Mutating a nanobody against a cysteine-rich CPCC domain

The nanobody covers a patch of short strands, loops and a helical edge on the cysteine-rich CPCC domain-containing protein from Spirosomataceae. This surface mixes aromatic and aliphatic side chains with acidic ones. All structures and binding effects here are computed, with none measured in the laboratory.

Target: MTKYTCPCCGYRTMDLGPGHYEICPVCFWEDDPIQKQNPNYDGGANKVSLRAGQQNFINFGACEEDMRVYTRPPNNEELRDVDWRQLN

Starting nanobody: QVQLQESGGGLVQAGGSLRLSCKASGITSDFYKATWYRQAPGKERELVALIRRDGSIKTVDSVKGRFTISRDNVQNTVYLEMNNLKPEDTAVYYCNAVFGEGAQQYWGQGTQVTVSS

In silico complex, binder last:
């Protein structure tokens, strides 16, 4: 089964295509299509913008600091998407 | 072991109502988020409604005002009340639930809803 890429952490963790409000098990980002289309918007399903969430994952392994207790490392089947790039 | 079991589907005439249930067993923590999705033949699975632990709800525009999601934390059950059903609501309805530590996510097997004109 092909997994879709989480836009926040770049790992292929998602069962559904983009925009279905699925929660990434690695970084705990909820895939809100409005925040994906507007990466500076922090008023959606996540309390941080997508851009901020990407940086947070790099810094401490979760999209939001409070969500660190819910995250886990990617497993062997959840590969990093080679085409994923952090937003500028 | 955690299991999600949907129930309440069936055949109903247009304009009718159904109440879907999704019962979680084998878990000791509350839902972080519970979501109903649906999939019609030949289409991708799509969001219908979700409810989060803090009580916030999202319902897609196509069912807004007709479908209501709710939950019973004592029974670990999530409901989808479907009113004024239309033939385009015909699909298999799936429950997805995310639980606490480790973002453990589970899917039910689905329940068929068929709305005849």
């Amino acid at each position: 089964m092909t997994k879709y890429t989480c836009p926040c952490c770049g790992y292929r963790t998602m069962d559904l295509g983009p925009g279905h409000y699925e929660i990434c098990p690695v970084c705990f980002w909820e895939d809100d299509p409005i925040q994906k289309q507007n990466p500076n918007y922090d008023g959606g399903a996540n309390k941080v913008s997508l851009r901020a969430g990407q940086q947070n994952f790099i810094n401490f392994g979760a999209c939001e600091e409070d969500m660190r207790v819910y995250t886990r490392p990617p497993n062997n089947e959840e590969l990093r998407d080679v085409d994923w790039r952090q937003l500028n | 072991q955690v299991q999600l079991q949907e129930s309440g589907g069936g055949l109903v005439q247009a304009g009718g109502s159904l109440r879907l249930s999704c019962k979680a067993s084998g878990i000791t923590s509350d839902f972080y988020k519970a979501t109903w999705y649906r999939q019609a033949p030949g289409k991708e699975r799509e969001l219908v409604a979700l409810i989060r632990r803090d009580g916030s709800i999202k319902t897609v525009d196509s069912v807004k005002g007709r479908f209501t999601i709710s939950r019973d934390n004592v029974q670990n059950t999530v409901y989808l009340e479907m009113n004024n059903l239309k033939p385009e609501d015909t699909a298999v309805y799936y429950c997805n639930a995310v639980f606490g530590e480790g973002a453990q996510q589970y899917w039910g097997q689905g329940t068929q809803v068929t709305v005849s004109s």

Numbering runs sequentially along each chain and follows no antibody scheme. Each candidate carries nanobody mutations and is compared with the template, the best design so far.

The first candidate changes aspartate 30 to serine in CDR1 and alanine 103 to glycine in CDR3, and computed binding goes up. Position 30 has no steady contact either way. Gly103 keeps the backbone hydrogen bond to target Tyr70 but gives up packing on Pro25 and Phe28, while nanobody Val98 now meets Phe28. Removing a methyl group may let the loop settle closer. Both mutations enter the template.

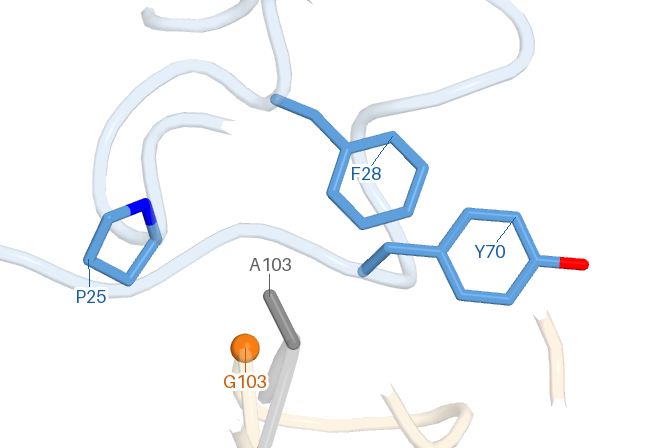
Alanine 103 to glycine near target Pro25, Phe28 and Tyr70, with the old side chain gray, the new one orange and target residues blue. Dashes in these pictures mark polar contacts in a single prediction; some don't hold up in repeat predictions, and the text doesn't count them.

Lysine 33 to tyrosine in CDR1, with arginine 52 to isoleucine in CDR2, gives a far poorer predicted binder. In the template both residues form salt bridges with target Glu30, and Lys33 also touches Ile23 and hydrogen-bonds to the Tyr21 backbone. The candidate has no reliable placement, plausibly because neither replacement can balance the glutamate's charge.

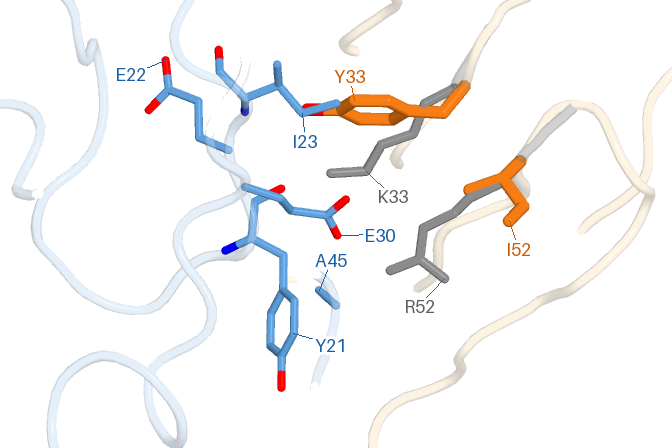
Lysine 33 to tyrosine and arginine 52 to isoleucine, overlaid on the template's pose near target Tyr21, Ile23 and Glu30.

Changing lysine 33 to leucine and arginine 53 to leucine is computed to be unfavorable. Leu33 still rests against target Ile23 but cannot make the salt bridge or hydrogen bond, and Leu53 in CDR2 loses a hydrogen bond to target Tyr70. Hydrophobic contact seems an incomplete substitute for these polar links, and the template stays.

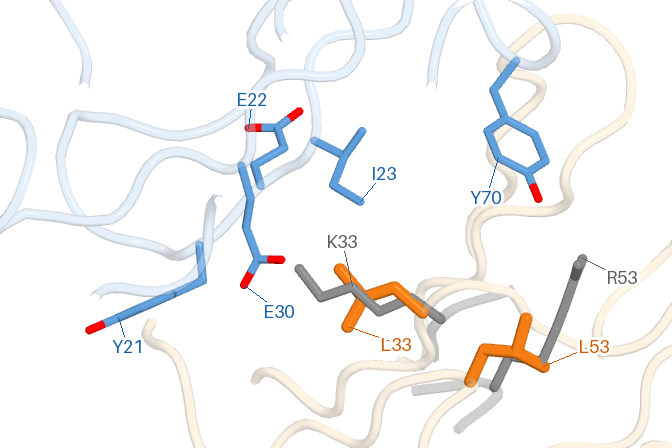
Lysine 33 to leucine and arginine 53 to leucine near target Ile23, Glu30 and Tyr70.

With leucine 50 to valine in CDR2 and valine 98 to tyrosine in CDR3, computed binding drops sharply. The shorter Val50 no longer reaches target Tyr21. Tyr98 lies against target Ile23 and Phe28, as valine does, but the nanobody binds in a different pose, perhaps to accommodate the ring.

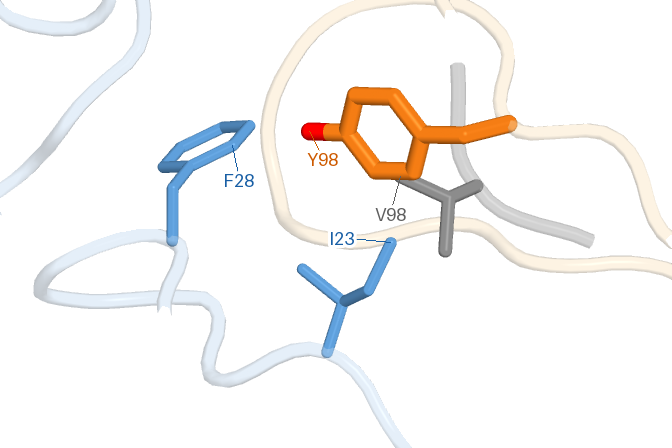
Valine 98 to tyrosine beside target Ile23 and Phe28.

Valine 98 to glutamate plus glutamate 101 to tyrosine underperforms badly in silico. Glu98 keeps target Ile23 but loses Phe28. Tyr101 turns a faint touch on target Tyr70 into packing, and hydrogen bonds form to target Arg72 and Asp15, while nanobody Arg45 leaves Leu16. A carboxylate on a hydrophobic patch may cost more than the new contacts return.

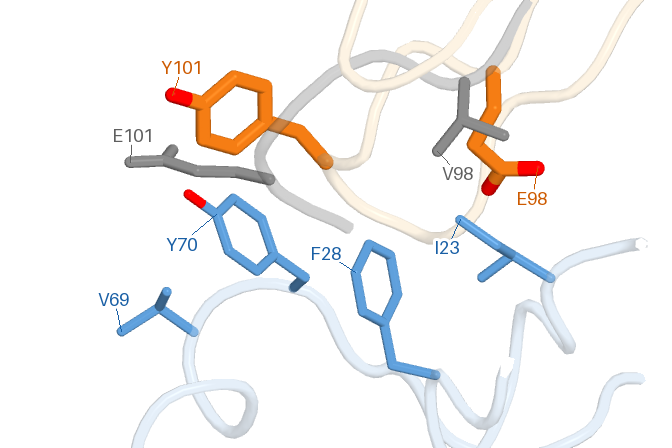
Valine 98 to glutamate and glutamate 101 to tyrosine near target Ile23, Phe28 and Tyr70.

The candidate with arginine 52 to lysine and glycine 100 to isoleucine is a better predicted binder. Lys52 preserves the salt bridge to target Glu30, and Ile100 in CDR3 only grazes target Tyr70, as glycine does. Nanobody Arg53 even loses its hydrogen bond to Tyr70, so the contacts do not explain the gain. This becomes the template.

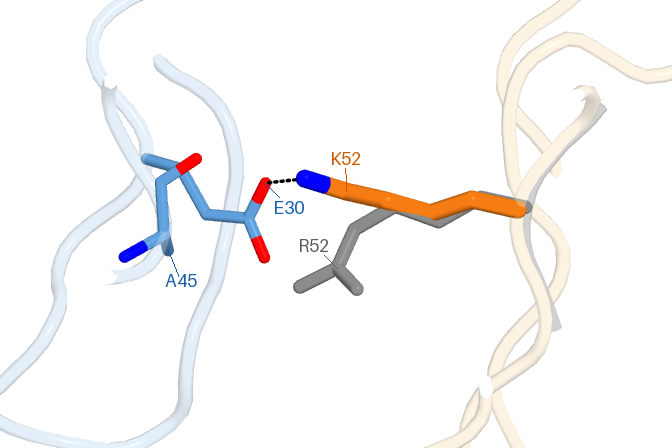
Arginine 52 to lysine near target Glu30 and Ala45.

Tyrosine 32 to asparagine in CDR1, together with valine 98 to isoleucine, is computed to be strongly unfavorable. The template's Tyr32 spans target Ile23, Phe28 and Tyr70, with Val98 also on Phe28. No dependable pose emerges, possibly because a small amide cannot cover that surface as a ring does.

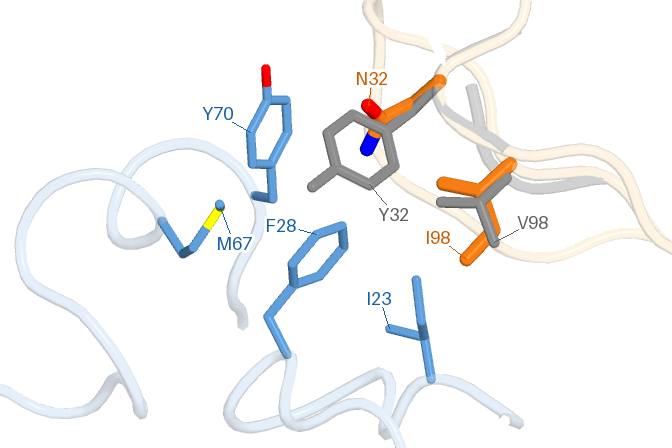
Tyrosine 32 to asparagine and valine 98 to isoleucine, overlaid on the template's pose near target Ile23, Phe28 and Tyr70.

After isoleucine 100 to leucine and glycine 102 to aspartate, computed binding goes down. Leu100 now packs against target Tyr70, but nanobody Tyr32 loses it, and Asp102 has no steady partner. Nanobody Gln104 picks up target Arg72, and Gln105 trades the target's Ile23 backbone for Asp15. CDR3 appears to rearrange without net benefit.

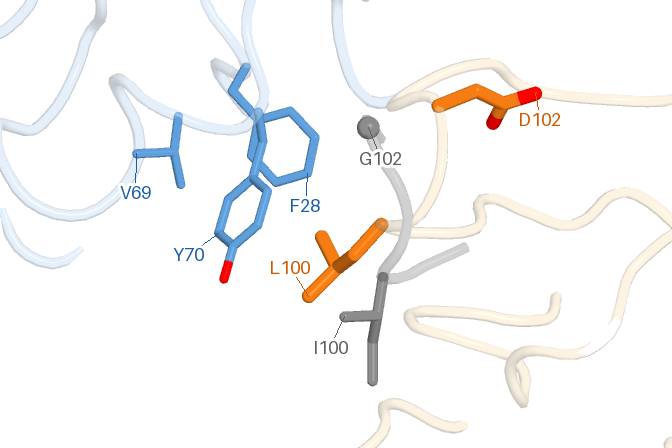
Isoleucine 100 to leucine and glycine 102 to aspartate near target Phe28, Val69 and Tyr70.

Arginine 53 to tryptophan with isoleucine 100 to methionine outperforms the template in silico. Both old residues only brush target Tyr70. Met100 does the same and Trp53 makes no lasting contact, leaving no clear structural explanation. Both mutations are carried forward.

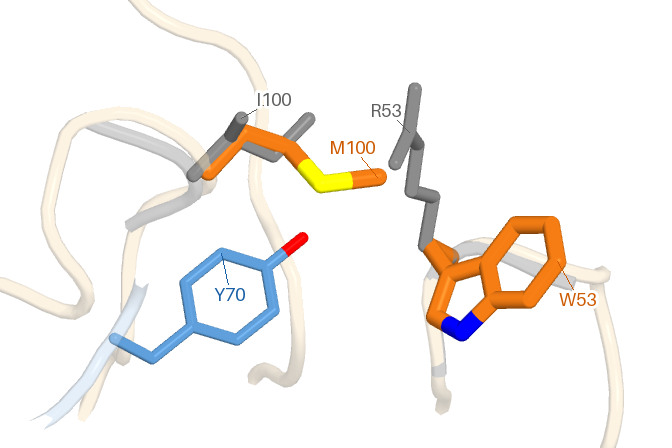
Arginine 53 to tryptophan and isoleucine 100 to methionine near target Tyr70.

Lysine 58 to tyrosine in CDR2 and methionine 100 to leucine send computed binding far down. Lys58 lies against target Tyr21, which Tyr58 hardly reaches, while position 100 remains marginal to target Tyr70. A flexible chain may follow the Tyr21 ring better than a second ring can.

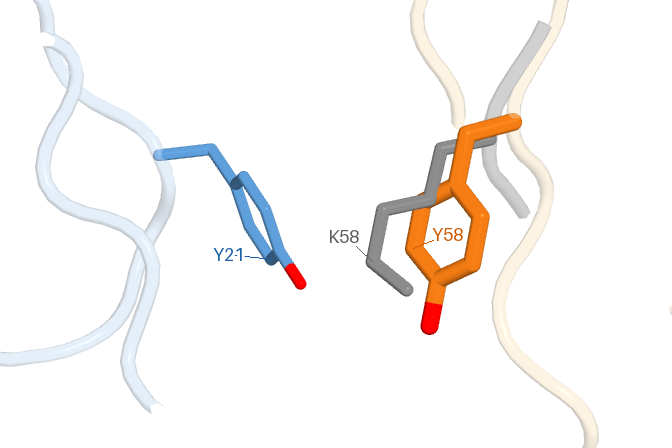
Lysine 58 to tyrosine beside target Tyr21.

Pairing lysine 33 to tyrosine with lysine 52 to asparagine makes a much poorer predicted binder. Both salt-bridge partners of target Glu30 are removed, and the complex cannot be placed with confidence. Polar but neutral side chains apparently do not stand in for the charges.

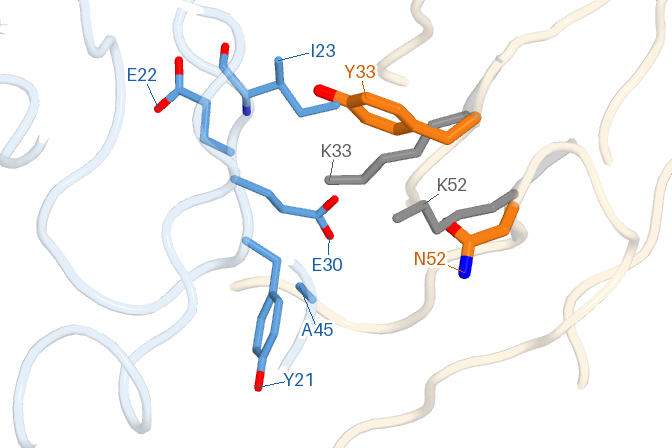
Lysine 33 to tyrosine and lysine 52 to asparagine, overlaid on the template's pose near target Tyr21, Ile23 and Glu30.

Lysine 58 to valine and glycine 103 to isoleucine underperform by a wide margin in silico, leaving the pose uncertain. Valine may be too short to replace Lys58 on target Tyr21, and isoleucine may crowd the spot where Gly103 skims target Phe28 and Tyr70.

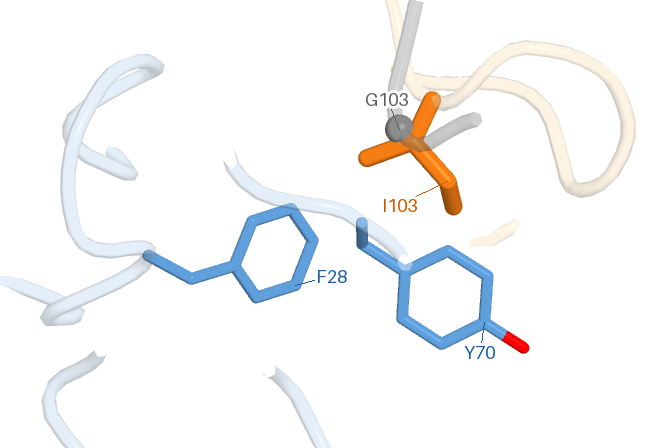
Glycine 103 to isoleucine near target Phe28 and Tyr70.

For tyrosine 32 to glutamate with glycine 102 to leucine, computed binding falls steeply and no trustworthy pose results. An acid replaces the ring that covers target Ile23, Phe28 and Tyr70, a likely mismatch. Leucine also adds bulk where Gly102 passes lightly over target Val69 and Tyr70.

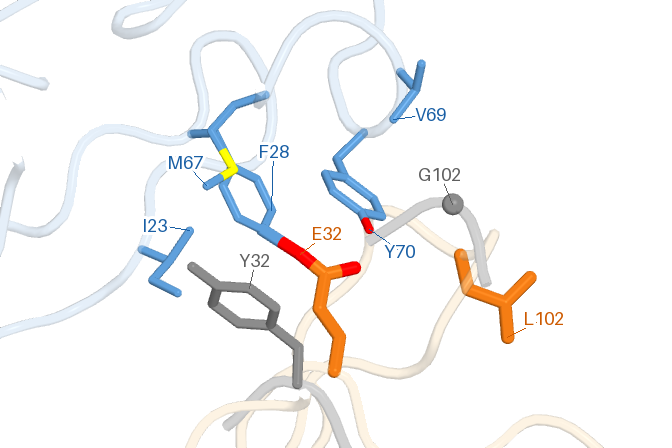
Tyrosine 32 to glutamate and glycine 102 to leucine near target Ile23, Phe28, Val69 and Tyr70.

Valine 98 to isoleucine plus glycine 102 to tyrosine is computed to be highly unfavorable. Ile98 reaches target Ile23 as well as Phe28, but Tyr102 scarcely meets target Tyr70, and nanobody Lys33 loses its packing on Glu30. The added volume may disturb the neighboring fit.

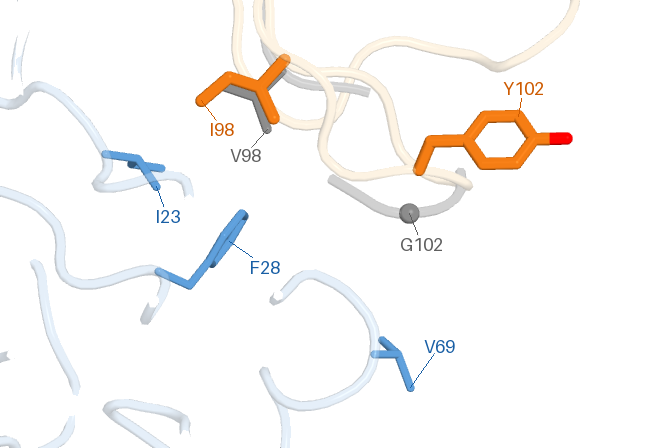
Valine 98 to isoleucine and glycine 102 to tyrosine near target Ile23, Phe28 and Val69.

Glycine 102 to isoleucine and glutamine 105 to valine, both in CDR3, yield a far weaker predicted binder. Ile102 only grazes target Tyr70. Val105 touches target Pro25 but cannot keep glutamine's hydrogen bond to the Ile23 backbone. New contacts from nanobody Glu101 to target Val69 and Tyr70 seem not to compensate.

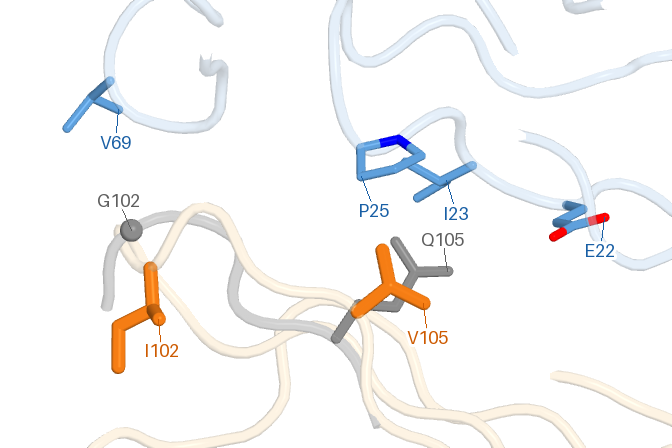
Glycine 102 to isoleucine and glutamine 105 to valine near target Ile23, Pro25 and Val69.

With lysine 33 to phenylalanine and glycine 102 to phenylalanine, the candidate greatly underperforms in silico. Its placement is unresolved. Phenylalanine lacks the amino group needed to engage target Glu30 and the Tyr21 backbone, and a ring at 102 may restrict the loop beside target Val69 and Tyr70.

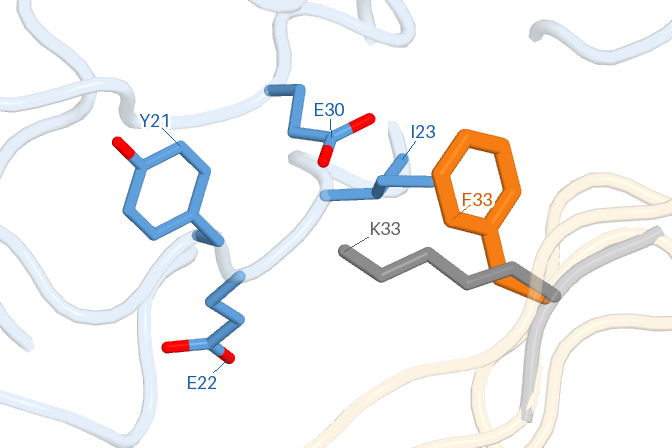
Lysine 33 to phenylalanine, overlaid on the template's pose near target Tyr21, Ile23 and Glu30.

Lysine 52 to arginine with glycine 103 to asparagine lowers computed binding substantially. Arg52 keeps the salt bridge to target Glu30. Asn103 packs against target Tyr70, Thr71 and Arg72 and hydrogen-bonds to the Thr71 backbone. These richer contacts do not account for the loss, though the loop may depend on glycine's flexibility.

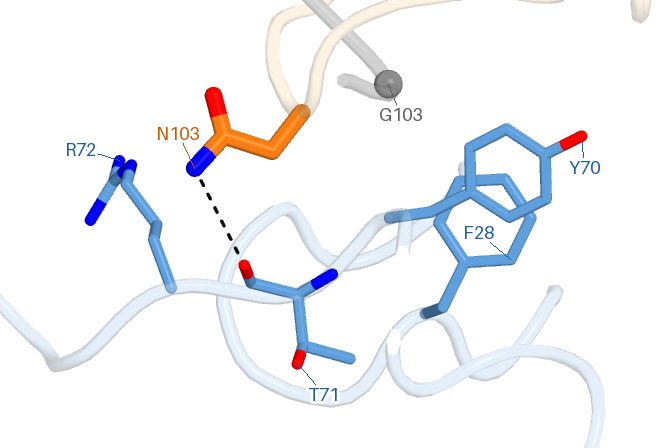
Glycine 103 to asparagine near target Phe28, Tyr70, Thr71 and Arg72.

Tyrosine 32 to arginine and glutamine 105 to glutamate are computed to be very unfavorable, with no credible pose. Arginine puts a charge where the ring meets target Ile23, Phe28 and Tyr70, and glutamate cannot donate a hydrogen bond to the Ile23 backbone as glutamine can. Either could be responsible.

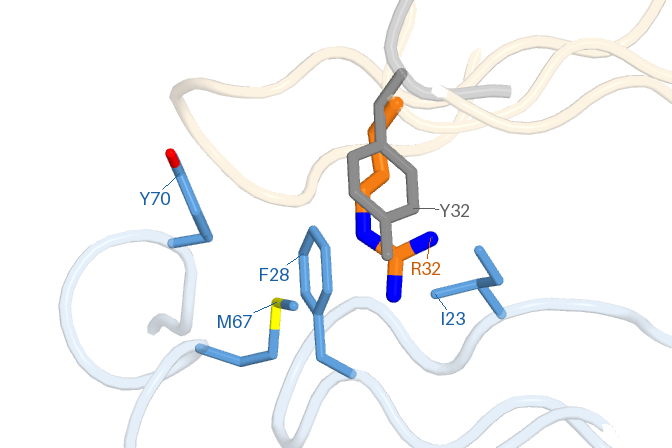
Tyrosine 32 to arginine near target Ile23, Phe28, Met67 and Tyr70.

The best design overall is the template carrying Ser30, Lys52, Trp53, Met100 and Gly103. It is a far better predicted binder than the starting nanobody, with a confidently modelled interface.

Final nanobody: QVQLQESGGGLVQAGGSLRLSCKASGITSSFYKATWYRQAPGKERELVALIKWDGSIKTVDSVKGRFTISRDNVQNTVYLEMNNLKPEDTAVYYCNAVFMEGGQQYWGQGTQVTVSS

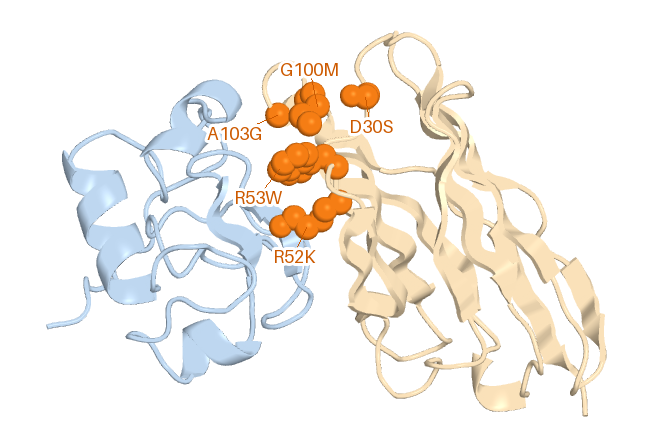
The final complex, with the target pale blue, the nanobody pale orange and side chains that differ from the start as orange spheres.

The predictions favor positive charges at nanobody positions 33 and 52 facing target Glu30, with lysine at both in the best design. They favor aromatic Tyr32 and compact Val98 on the hydrophobic patch around target Ile23 and Phe28, the long chains of Leu50 and Lys58 on Tyr21, and a hydrogen-bond donor, Gln105, at the Ile23 backbone. Framework residues Tyr37, Arg45, Leu47 and Trp107, never mutated here, complete the interface across target Asp15, Leu16, His20 and Tyr21.

The predictions disfavor neutralizing position 33, putting charge at 32 or 98, enlarging Val98, and replacing the glycines at 102 and 103. Because mutations come in pairs, these single-position preferences remain inferences. The computed gains come from candidates that preserve the central contacts and change mostly their surroundings, while extra contacts alone are no guarantee of better predicted binding.